Engineer: The target is a VOC domain-containing protein from Actinomycetota: MEIKGIVWVGTATDRYDEAVAFFRDVLGLDVFHESPNLTVLRTGSGEWVEVFGPGHEHFGEFDRGPVVEFLVDDVPAARAELEARGVAFLHEDHSWNGYTWAHFRGPDGNIYGITSGPYRGGEAA

The starting nanobody, numbered sequentially along the chain, is: QVQLQESGGGLVQAGGSLRLSCAASGSIFGILMDGWYRQAPGKQREFVAISRFHYITYAGSVKGRFTISRDNAKNTVYLQMNSLEPEDTAVYYCNVANQLDEYWGQGTQVTVSA

Structure prediction before any mutation:
Amino acid sequence: MEIKGIVWVGTATDRYDEAVAFFRDVLGLDVFHESPNLTVLRTGSGEWVEVFGPGHEHFGEFDRGPVVEFLVDDVPAARAELEARGVAFLHEDHSWNGYTWAHFRGPDGNIYGITSGPYRGGEAA
Amino acid sequence: QVQLQESGGGLVQAGGSLRLSCAASGSIFGILMDGWYRQAPGKQREFVAISRFHYITYAGSVKGRFTISRDNAKNTVYLQMNSLEPEDTAVYYCNVANQLDEYWGQGTQVTVSA
């Protein structure tokens, strides 16, 4: 498999308002969507940064540090290759609208992921 | 030029059901998020449901009653609304986004009578 880039970063925090303010006001990321305990921000090149607060139903799923998702061509194939090398995945592959993703723990205990789909990451800058 | 068109709104009695549809008139590359929002008269627009890449989220007031879904073959987003209450009366807007752009429908009226 080939790692083609990073397309998504997510962080769950009980310091939700402070984290959102940091990304929006200090880093200057563009706020794309906002709802209770969820803010979705974007970089200029289209990578998404998501912040989850304690009231969000998926808050506990990301229990440590920021989660980084790596772009691959084919998640099932990349998963099989990683599993053969001893990587333990946290759930079955998920898919939605041509996107596929899966999360695993790294040796540091943090959650990482692989994802595939019609991302704009292949468009020349 | 891409346009979103909602349909399926109307008048329904409390306890009834409606299914809203949202169809795109053109192609949107790499859709990452579908959403439904609503706005009642004299109130701010509020989040109802989003479905994206990693998860589905509902507003607390509709969780368990409403379901967002997508039919990829038809490129159509749905909102199934069950057990409707008068407080669900609003104009409902669909929203579809990719990495860089977002698109909004013009809205469809839902009216729930007691």
């Amino acid at each position: 498999m080939e790692i083609k880039g990073i397309v998504w970063v997510g962080t769950a925090t009980d310091r939700y308002d402070e984290a959102v303010a940091f990304f929006r006001d200090v880093l200057g990321l563009d706020v794309f969507h906002e709802s209770p305990n969820l803010t979705v921000l974007r970089t200029g090149s289209g990578e998404w940064v998501e912040v989850f607060g304690p009231g969000h139903e998926h808050f506990g799923e990301f229990d440590r540090g920021p989660v980084v998702e790596f772009l691959v061509d084919d998640v099932p194939a990349a998963r099989a290759e990683l599993e053969a090398r001893g990587v333990a995945f946290l759930h079955e592959d998920h898919s939605w609208n041509g996107y596929t993703w899966a999360h695993f723990r790294g040796p540091d205990g943090n959650i990482y992921g692989i994802t595939s789909g019609p991302y704009r990451g292949g468009e020349a800058a | 030029q891409v346009q979103l068109q909602e349909s399926g709104g109307g008048l329904v009695q409390a306890g009834g059901s409606l299914r809203l549809s949202c169809a795109a008139s053109g192609s949107i590359f790499g859709i990452l998020m579908d959403g439904w929002y609503r706005q009642a008269p004299g109130k701010q627009r509020e989040f109802v449901a989003i479905s994206r890449f990693h998860y589905i989220t509902y507003a607390g007031s509709v969780k368990g009653r409403f379901t967002i879904s997508r039919d990829n073959a038809k490129n159509t987003v749905y909102l199934q609304m069950n057990s409707l209450e008068p407080e669900d009366t609003a104009v409902y807007y669909c929203n579809v986004a990719n990495q860089l752009d977002e698109y909004w429908g013009q809205g469809t009226q839902v009216t729930v009578s007691a």

Analyst: The structures and binding effects, however plausible, are all computed rather than measured.

Engineer: What does I31→V/L32→W do in the binder's CDR1?

Analyst: It is predicted to impair binding, and the starting design stays. Originally, I31's backbone hydrogen-bonds to target N97, and L32 rests against target W48 and Y99. The variant has no reliable pose, so neither substitution can be singled out.

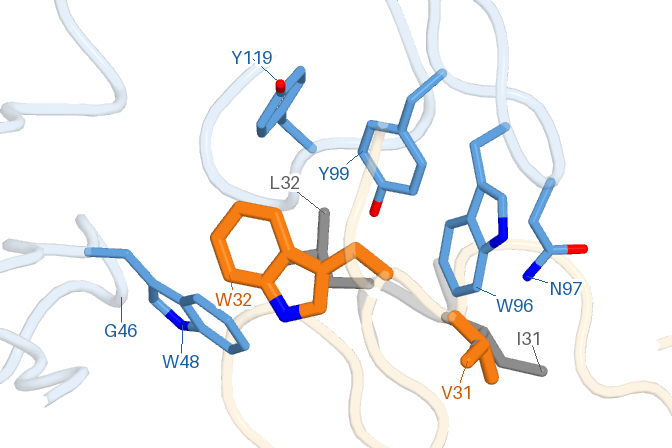
I31→V/L32→W near target W48, N97 and Y99, with old side chains gray, new ones orange and target residues blue. The close-ups each come from a single predicted structure, whose polar contacts are dashed; only those that persist from model to model count as bonds in the text.

Engineer: And E102→K, in CDR3?

Analyst: That design is superior by the score and becomes the best design so far. Glutamate lies against target F32. Lysine keeps that contact, reaches target H33 and hydrogen-bonds to the backbone of F32. With the target's acidic D30 nearby, reversing the charge plausibly helps too.

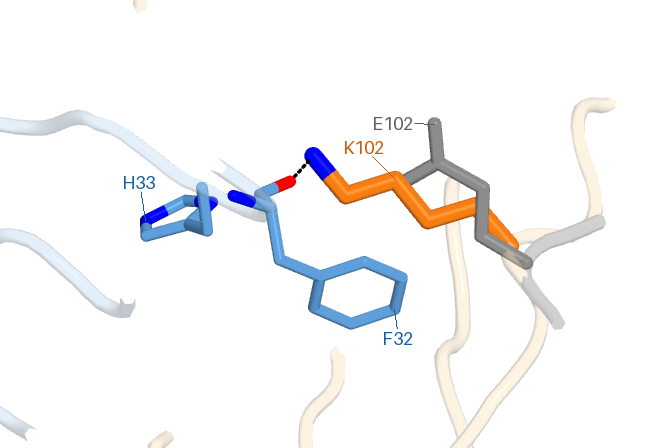
E102→K beside target F32 and H33.

Engineer: With K102 in place, what about R52→T in CDR2?

Analyst: The substitution is predicted to be harmful. Arginine extends along target L38 and W48 and forms a salt bridge with target E50. The short, neutral threonine only grazes the surface, so the lost reach and charge pairing probably account for the result.

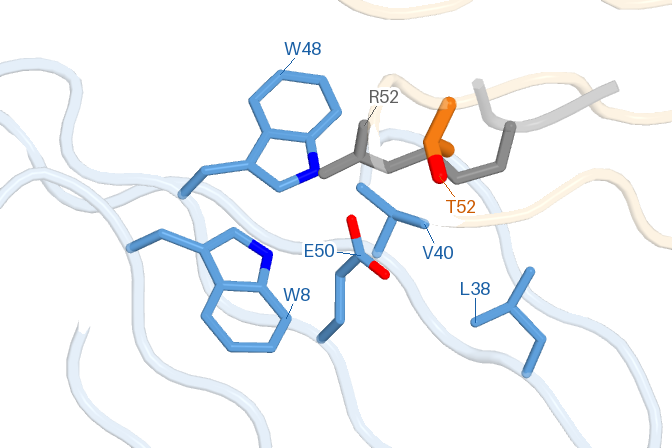
R52→T with target L38, V40, W48 and E50.

Engineer: How does L32→R fare?

Analyst: It is far inferior by the score. Leucine offers a nonpolar surface to the rings of target W48 and Y99. Arginine may bring an unwelcome charge there, though no dependable pose emerges to show it.

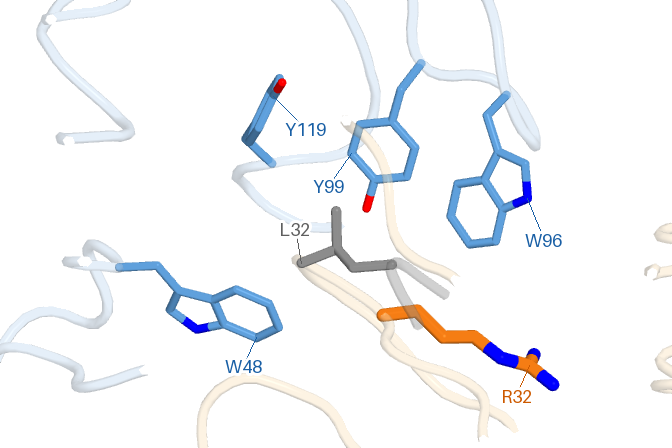
L32→R near target W48 and Y99.

Engineer: What happens with G30→F, also in CDR1?

Analyst: Binding is predicted to weaken. The backbone hydrogen bond to target Y99 survives, and the new ring meets target P118, but binder F53 loses its contacts with target W96. The loop may depend on glycine's backbone freedom.

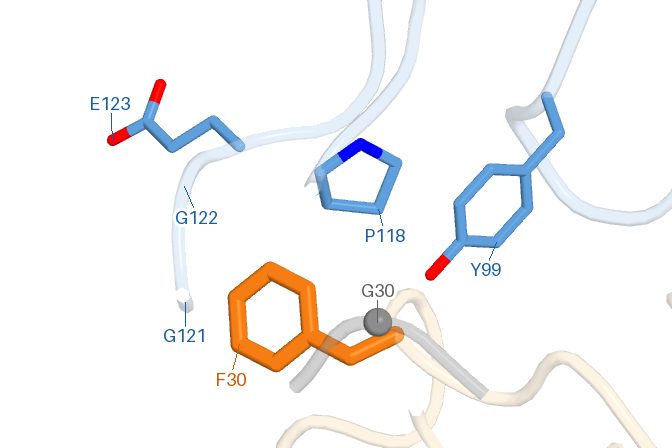
G30→F beside target Y99 and P118.

Engineer: Does K102→R change anything?

Analyst: It is predicted to be harmful, so lysine stays. Arginine keeps the packing and hydrogen bond with target F32 but gives up target H33, and binder Q99 loses its backbone bond to target R42. Both side chains are positive, so shape seems to matter as well as charge.

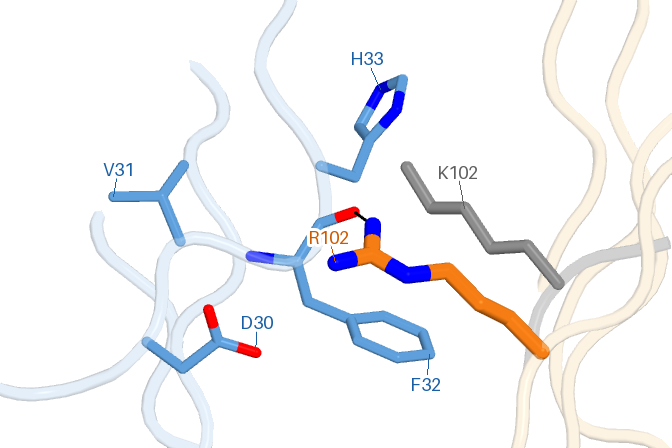
K102→R with target D30, V31, F32 and H33.

Engineer: What about F53→M in CDR2?

Analyst: It is predicted to be harmless, with no real gain, so F53 remains. Methionine touches the same target residues, W96, Y99 and W101, and keeps the backbone hydrogen bond to W96. A flexible nonpolar chain apparently serves this aromatic patch as well as a ring does.

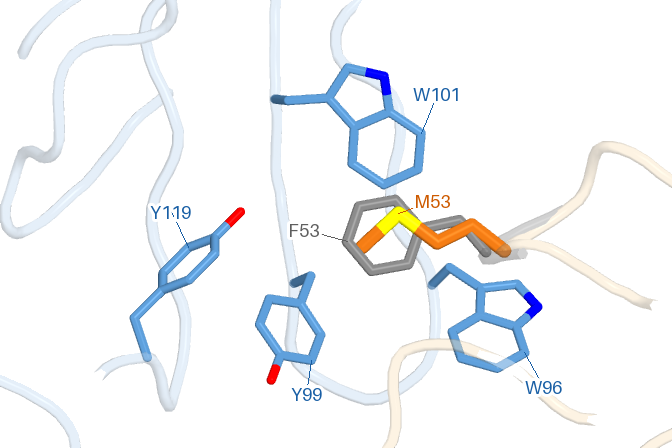
F53→M among target W96, Y99 and W101.

Engineer: And T57→D, further along that loop?

Analyst: This substitution is predicted to improve binding and joins K102 in the best design so far. Threonine brushes target P36 and H56, while aspartate just skims target N37, which explains little. Elsewhere, binder M33 gains contacts with target F32 and V40, and binder F47 with target H33, although other contacts disappear. The benefit may be indirect.

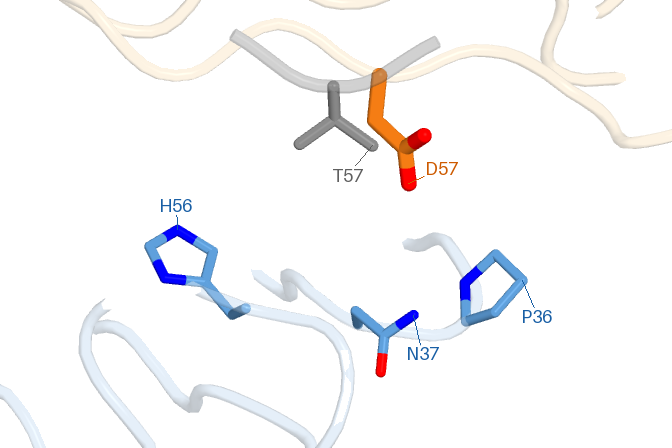
T57→D near target P36, N37 and H56.

Engineer: How does F29→W/Y55→F compare?

Analyst: The pair is inferior by the score. In CDR1, F29 scarcely reaches target G121, whereas tryptophan lies against target P118 and R120. In CDR2, phenylalanine keeps tyrosine's contacts with target L38 and H56 and adds E57. Binder A97, however, loses target W48. The added contacts do not pay off, and neither substitution is isolated.

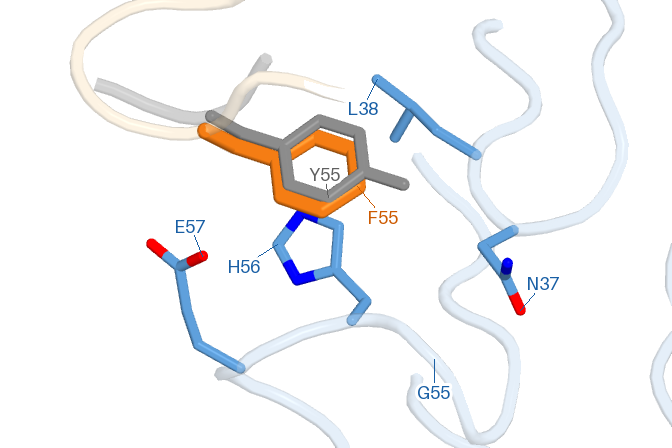
Y55→F with target L38, H56 and E57.

Engineer: What comes of L32→I/L100→Y?

Analyst: Together they are predicted to impair binding severely. Isoleucine still meets target W48 and Y99. In CDR3, L100's backbone hydrogen bond to target R42 gives way to tyrosine packing against target R120. Binder Q99 picks up R42, but binder M33 and R52 both lose target W48. That loosening may be the cost, and either substitution could cause it.

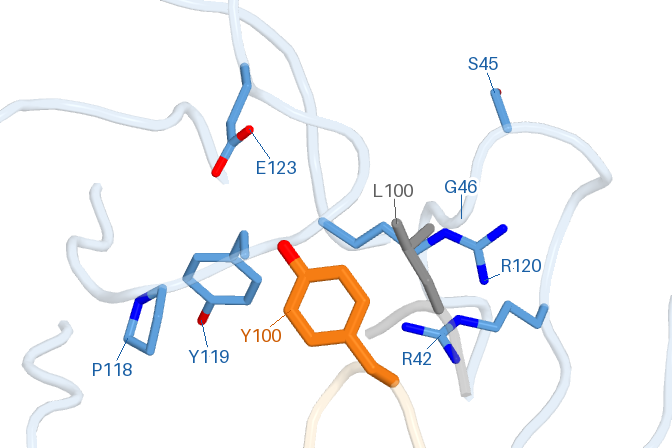
L100→Y near target R42 and R120.

Engineer: What is the effect of H54→W in CDR2?

Analyst: It is predicted to be harmful. Histidine hydrogen-bonds to the backbone of target S95 and sits against target W96 and W101. Tryptophan keeps W101 and reaches target H58 and H94, but loses the bond and W96. A smaller polar ring seems to fit better.

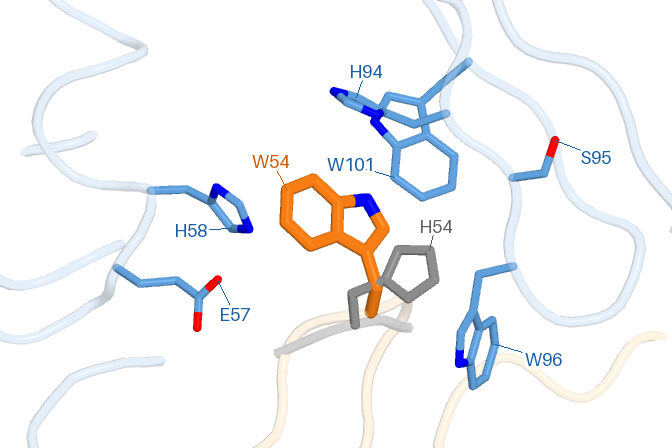
H54→W among target H58, H94, S95, W96 and W101.

Engineer: Back in CDR1, what about I31→H?

Analyst: That design is inferior by the score. Isoleucine lightly touches target W96, N97 and Y99, and histidine only W96. Binder F29 gains a backbone bond to N97, while binder A97 loses target W48. The local contacts are too faint to give a clear reason.

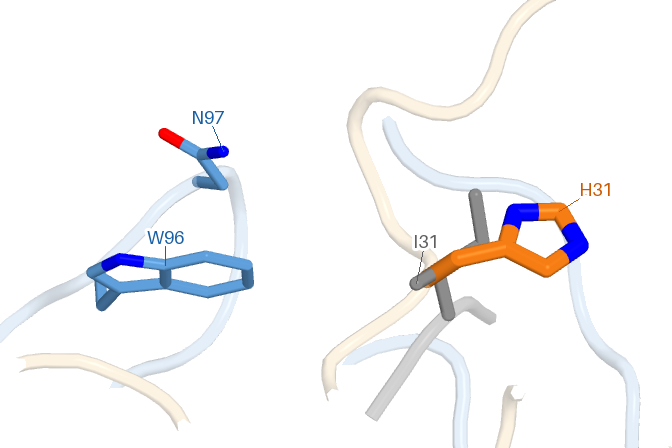
I31→H near target W96 and N97.

Engineer: And G30→S?

Analyst: Predicted binding drops sharply. Like phenylalanine earlier, serine keeps the backbone bond to target Y99 and adds contact with target P118, so the contacts do not explain the drop. With both a small and a large side chain losing out, I infer that the loop needs a conformation that comes easily to glycine.

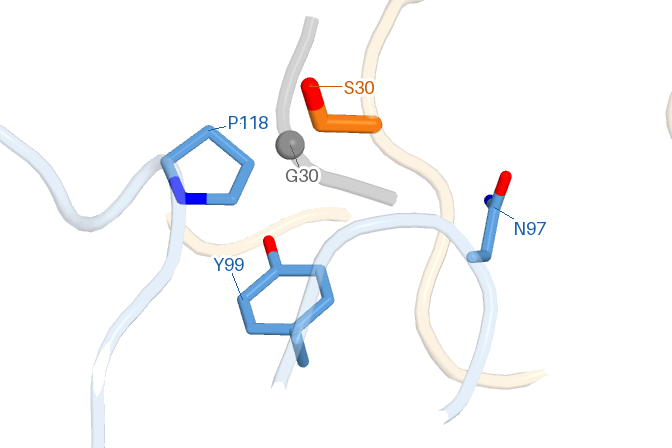
G30→S beside target N97, Y99 and P118.

Engineer: How does Q99→I do in CDR3?

Analyst: It is predicted to be very harmful. Glutamine hydrogen-bonds to the backbones of target G46 and R120, and its own backbone bonds to target W48. Isoleucine packs against target W48 and Y119 and makes a backbone bond to target R42, but its side chain cannot hydrogen-bond. Losing the amide is the likely cost.

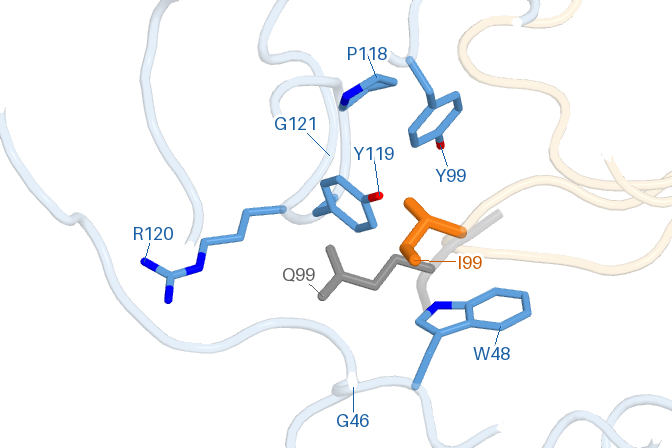
Q99→I with target G46, W48, Y119 and R120.

Engineer: What about R52→H?

Analyst: It is predicted to impair binding. Histidine still touches target W48, but loses target L38 and replaces the salt bridge to target E50 with a hydrogen bond. Alongside the threonine result, this suggests the site prefers a long, positively charged side chain.

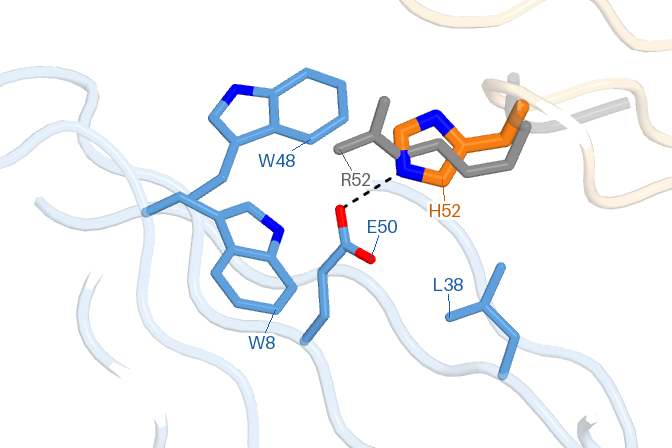
R52→H with target L38, W48 and E50.

Engineer: How does F53→M/Y55→S turn out?

Analyst: The pair is superior by the score, and both substitutions enter the best design so far. Methionine retains target Y99 and W101 but leaves W96. Tyrosine's packing on target L38 and H56 gives way to serine's light touch around H56 to H58. Meanwhile, binder I31 gains a backbone bond to target Y99, S51 a hydrogen bond to target W96, and framework Y37 contact with target H33. Less bulk may let the binder settle differently. F53→M alone was neutral in an earlier design, which hints at serine or the combination without proving either.

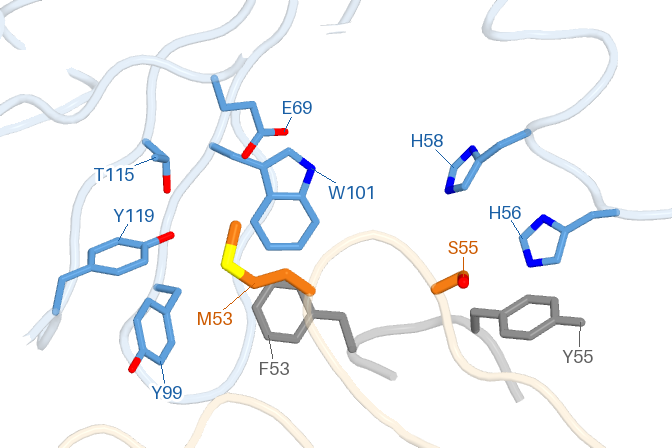
F53→M/Y55→S with target H56, H58, Y99 and W101.

Engineer: What does L32→R do in this new background?

Analyst: It is again predicted to be very harmful. The pose shifts, and arginine lies against target W96 instead of leucine's partners, W48 and Y99. Binder I31 loses its backbone bonds to target N97 and Y99. Leucine appears to hold CDR1 in position.

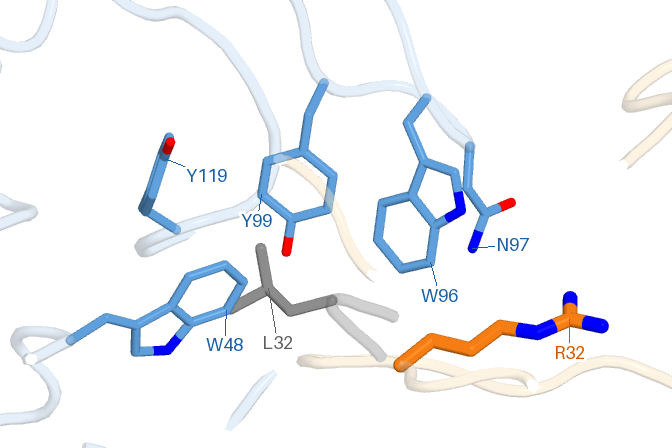
L32→R near target W48, W96 and Y99.

Engineer: And L32→R/R52→T together?

Analyst: This design is far inferior by the score. The binder moves, taking position 32 from target W48 and Y99 to A124 at the chain's end. T52 touches target V40 and hydrogen-bonds to target E50 and W96, but the salt bridge is gone, as are the bonds from binder G30 and I31 to target Y99 and N97. Each substitution was unfavorable alone, and neither rescues the other.

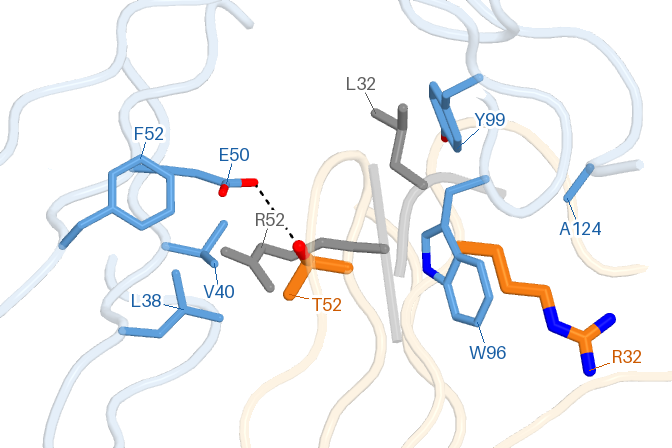
L32→R/R52→T with target V40, E50, W96, Y99 and A124.

Engineer: What about G30→I/H54→G?

Analyst: The combination is predicted to impair binding greatly, and the pose shifts. Isoleucine touches target Y99 and P118 but loses glycine's backbone bond to Y99. In the best design so far, H54 nestles against target W8, E69 and W101 and hydrogen-bonds to E69 and H58. Glycine there merely grazes target W96. Both losses could matter, and their shares cannot be separated.

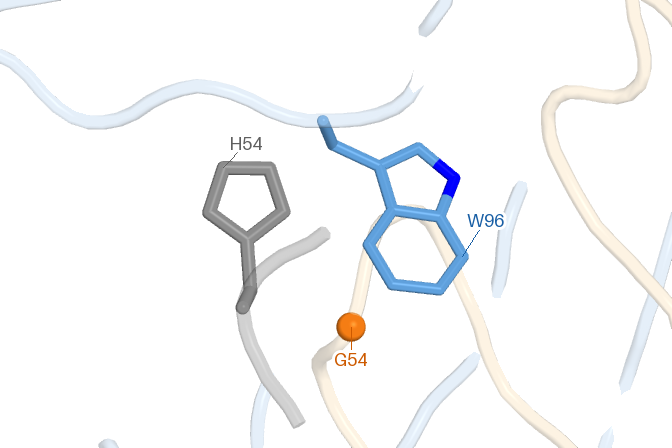
H54→G near target W96, with the old binder laid onto the new pose.

Engineer: Which design is best overall?

Analyst: The one carrying F53→M/Y55→S/T57→D/E102→K. It is far superior to the start by the score, and its interface is predicted with confidence. Its sequence is: QVQLQESGGGLVQAGGSLRLSCAASGSIFGILMDGWYRQAPGKQREFVAISRMHSIDYAGSVKGRFTISRDNAKNTVYLQMNSLEPEDTAVYYCNVANQLDKYWGQGTQVTVSA

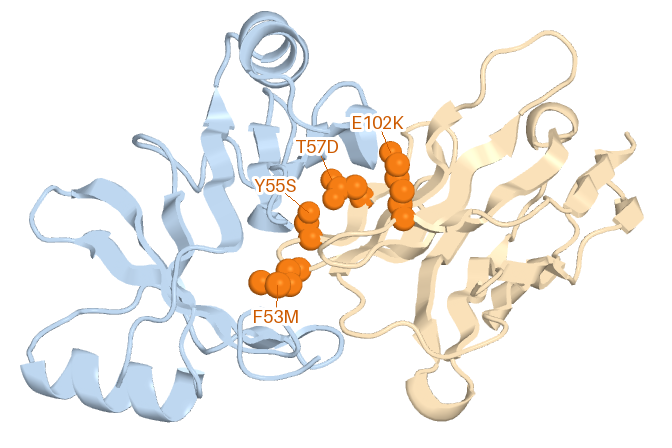
The final complex, with the target pale blue, the binder pale orange and side chains that differ from the start as orange spheres.

Engineer: What does this target want from a binder?

Analyst: The predictions favor nonpolar side chains on its aromatic surface, with well-placed polar partners around them. In CDR1, that means glycine at 30 and isoleucine at 31, whose backbones bond to target Y99 and N97, and leucine at 32 against target W48 and Y99. Binder M33, Y37, F47 and I50 gather around target H33, though none was varied.

In CDR2, they favor arginine at 52 for target E50, methionine or phenylalanine at 53 for target Y99 and W101, and histidine at 54 for target E69. Serine at 55 works alongside M53. Aspartate is preferred to threonine at 57, and in the final model it hydrogen-bonds to target H56.

In CDR3, they favor glutamine at 99 for bonding to the target's backbone, and lysine at 102, which ends up in a salt bridge with target D30.

They argue against any tested replacement for binder G30, arginine at 32 or 102, a shorter side chain at 52, tryptophan at 54 and isoleucine at 99. Extra contact is not enough by itself, since several bulkier substitutions touch new target residues and still lower the predicted binding.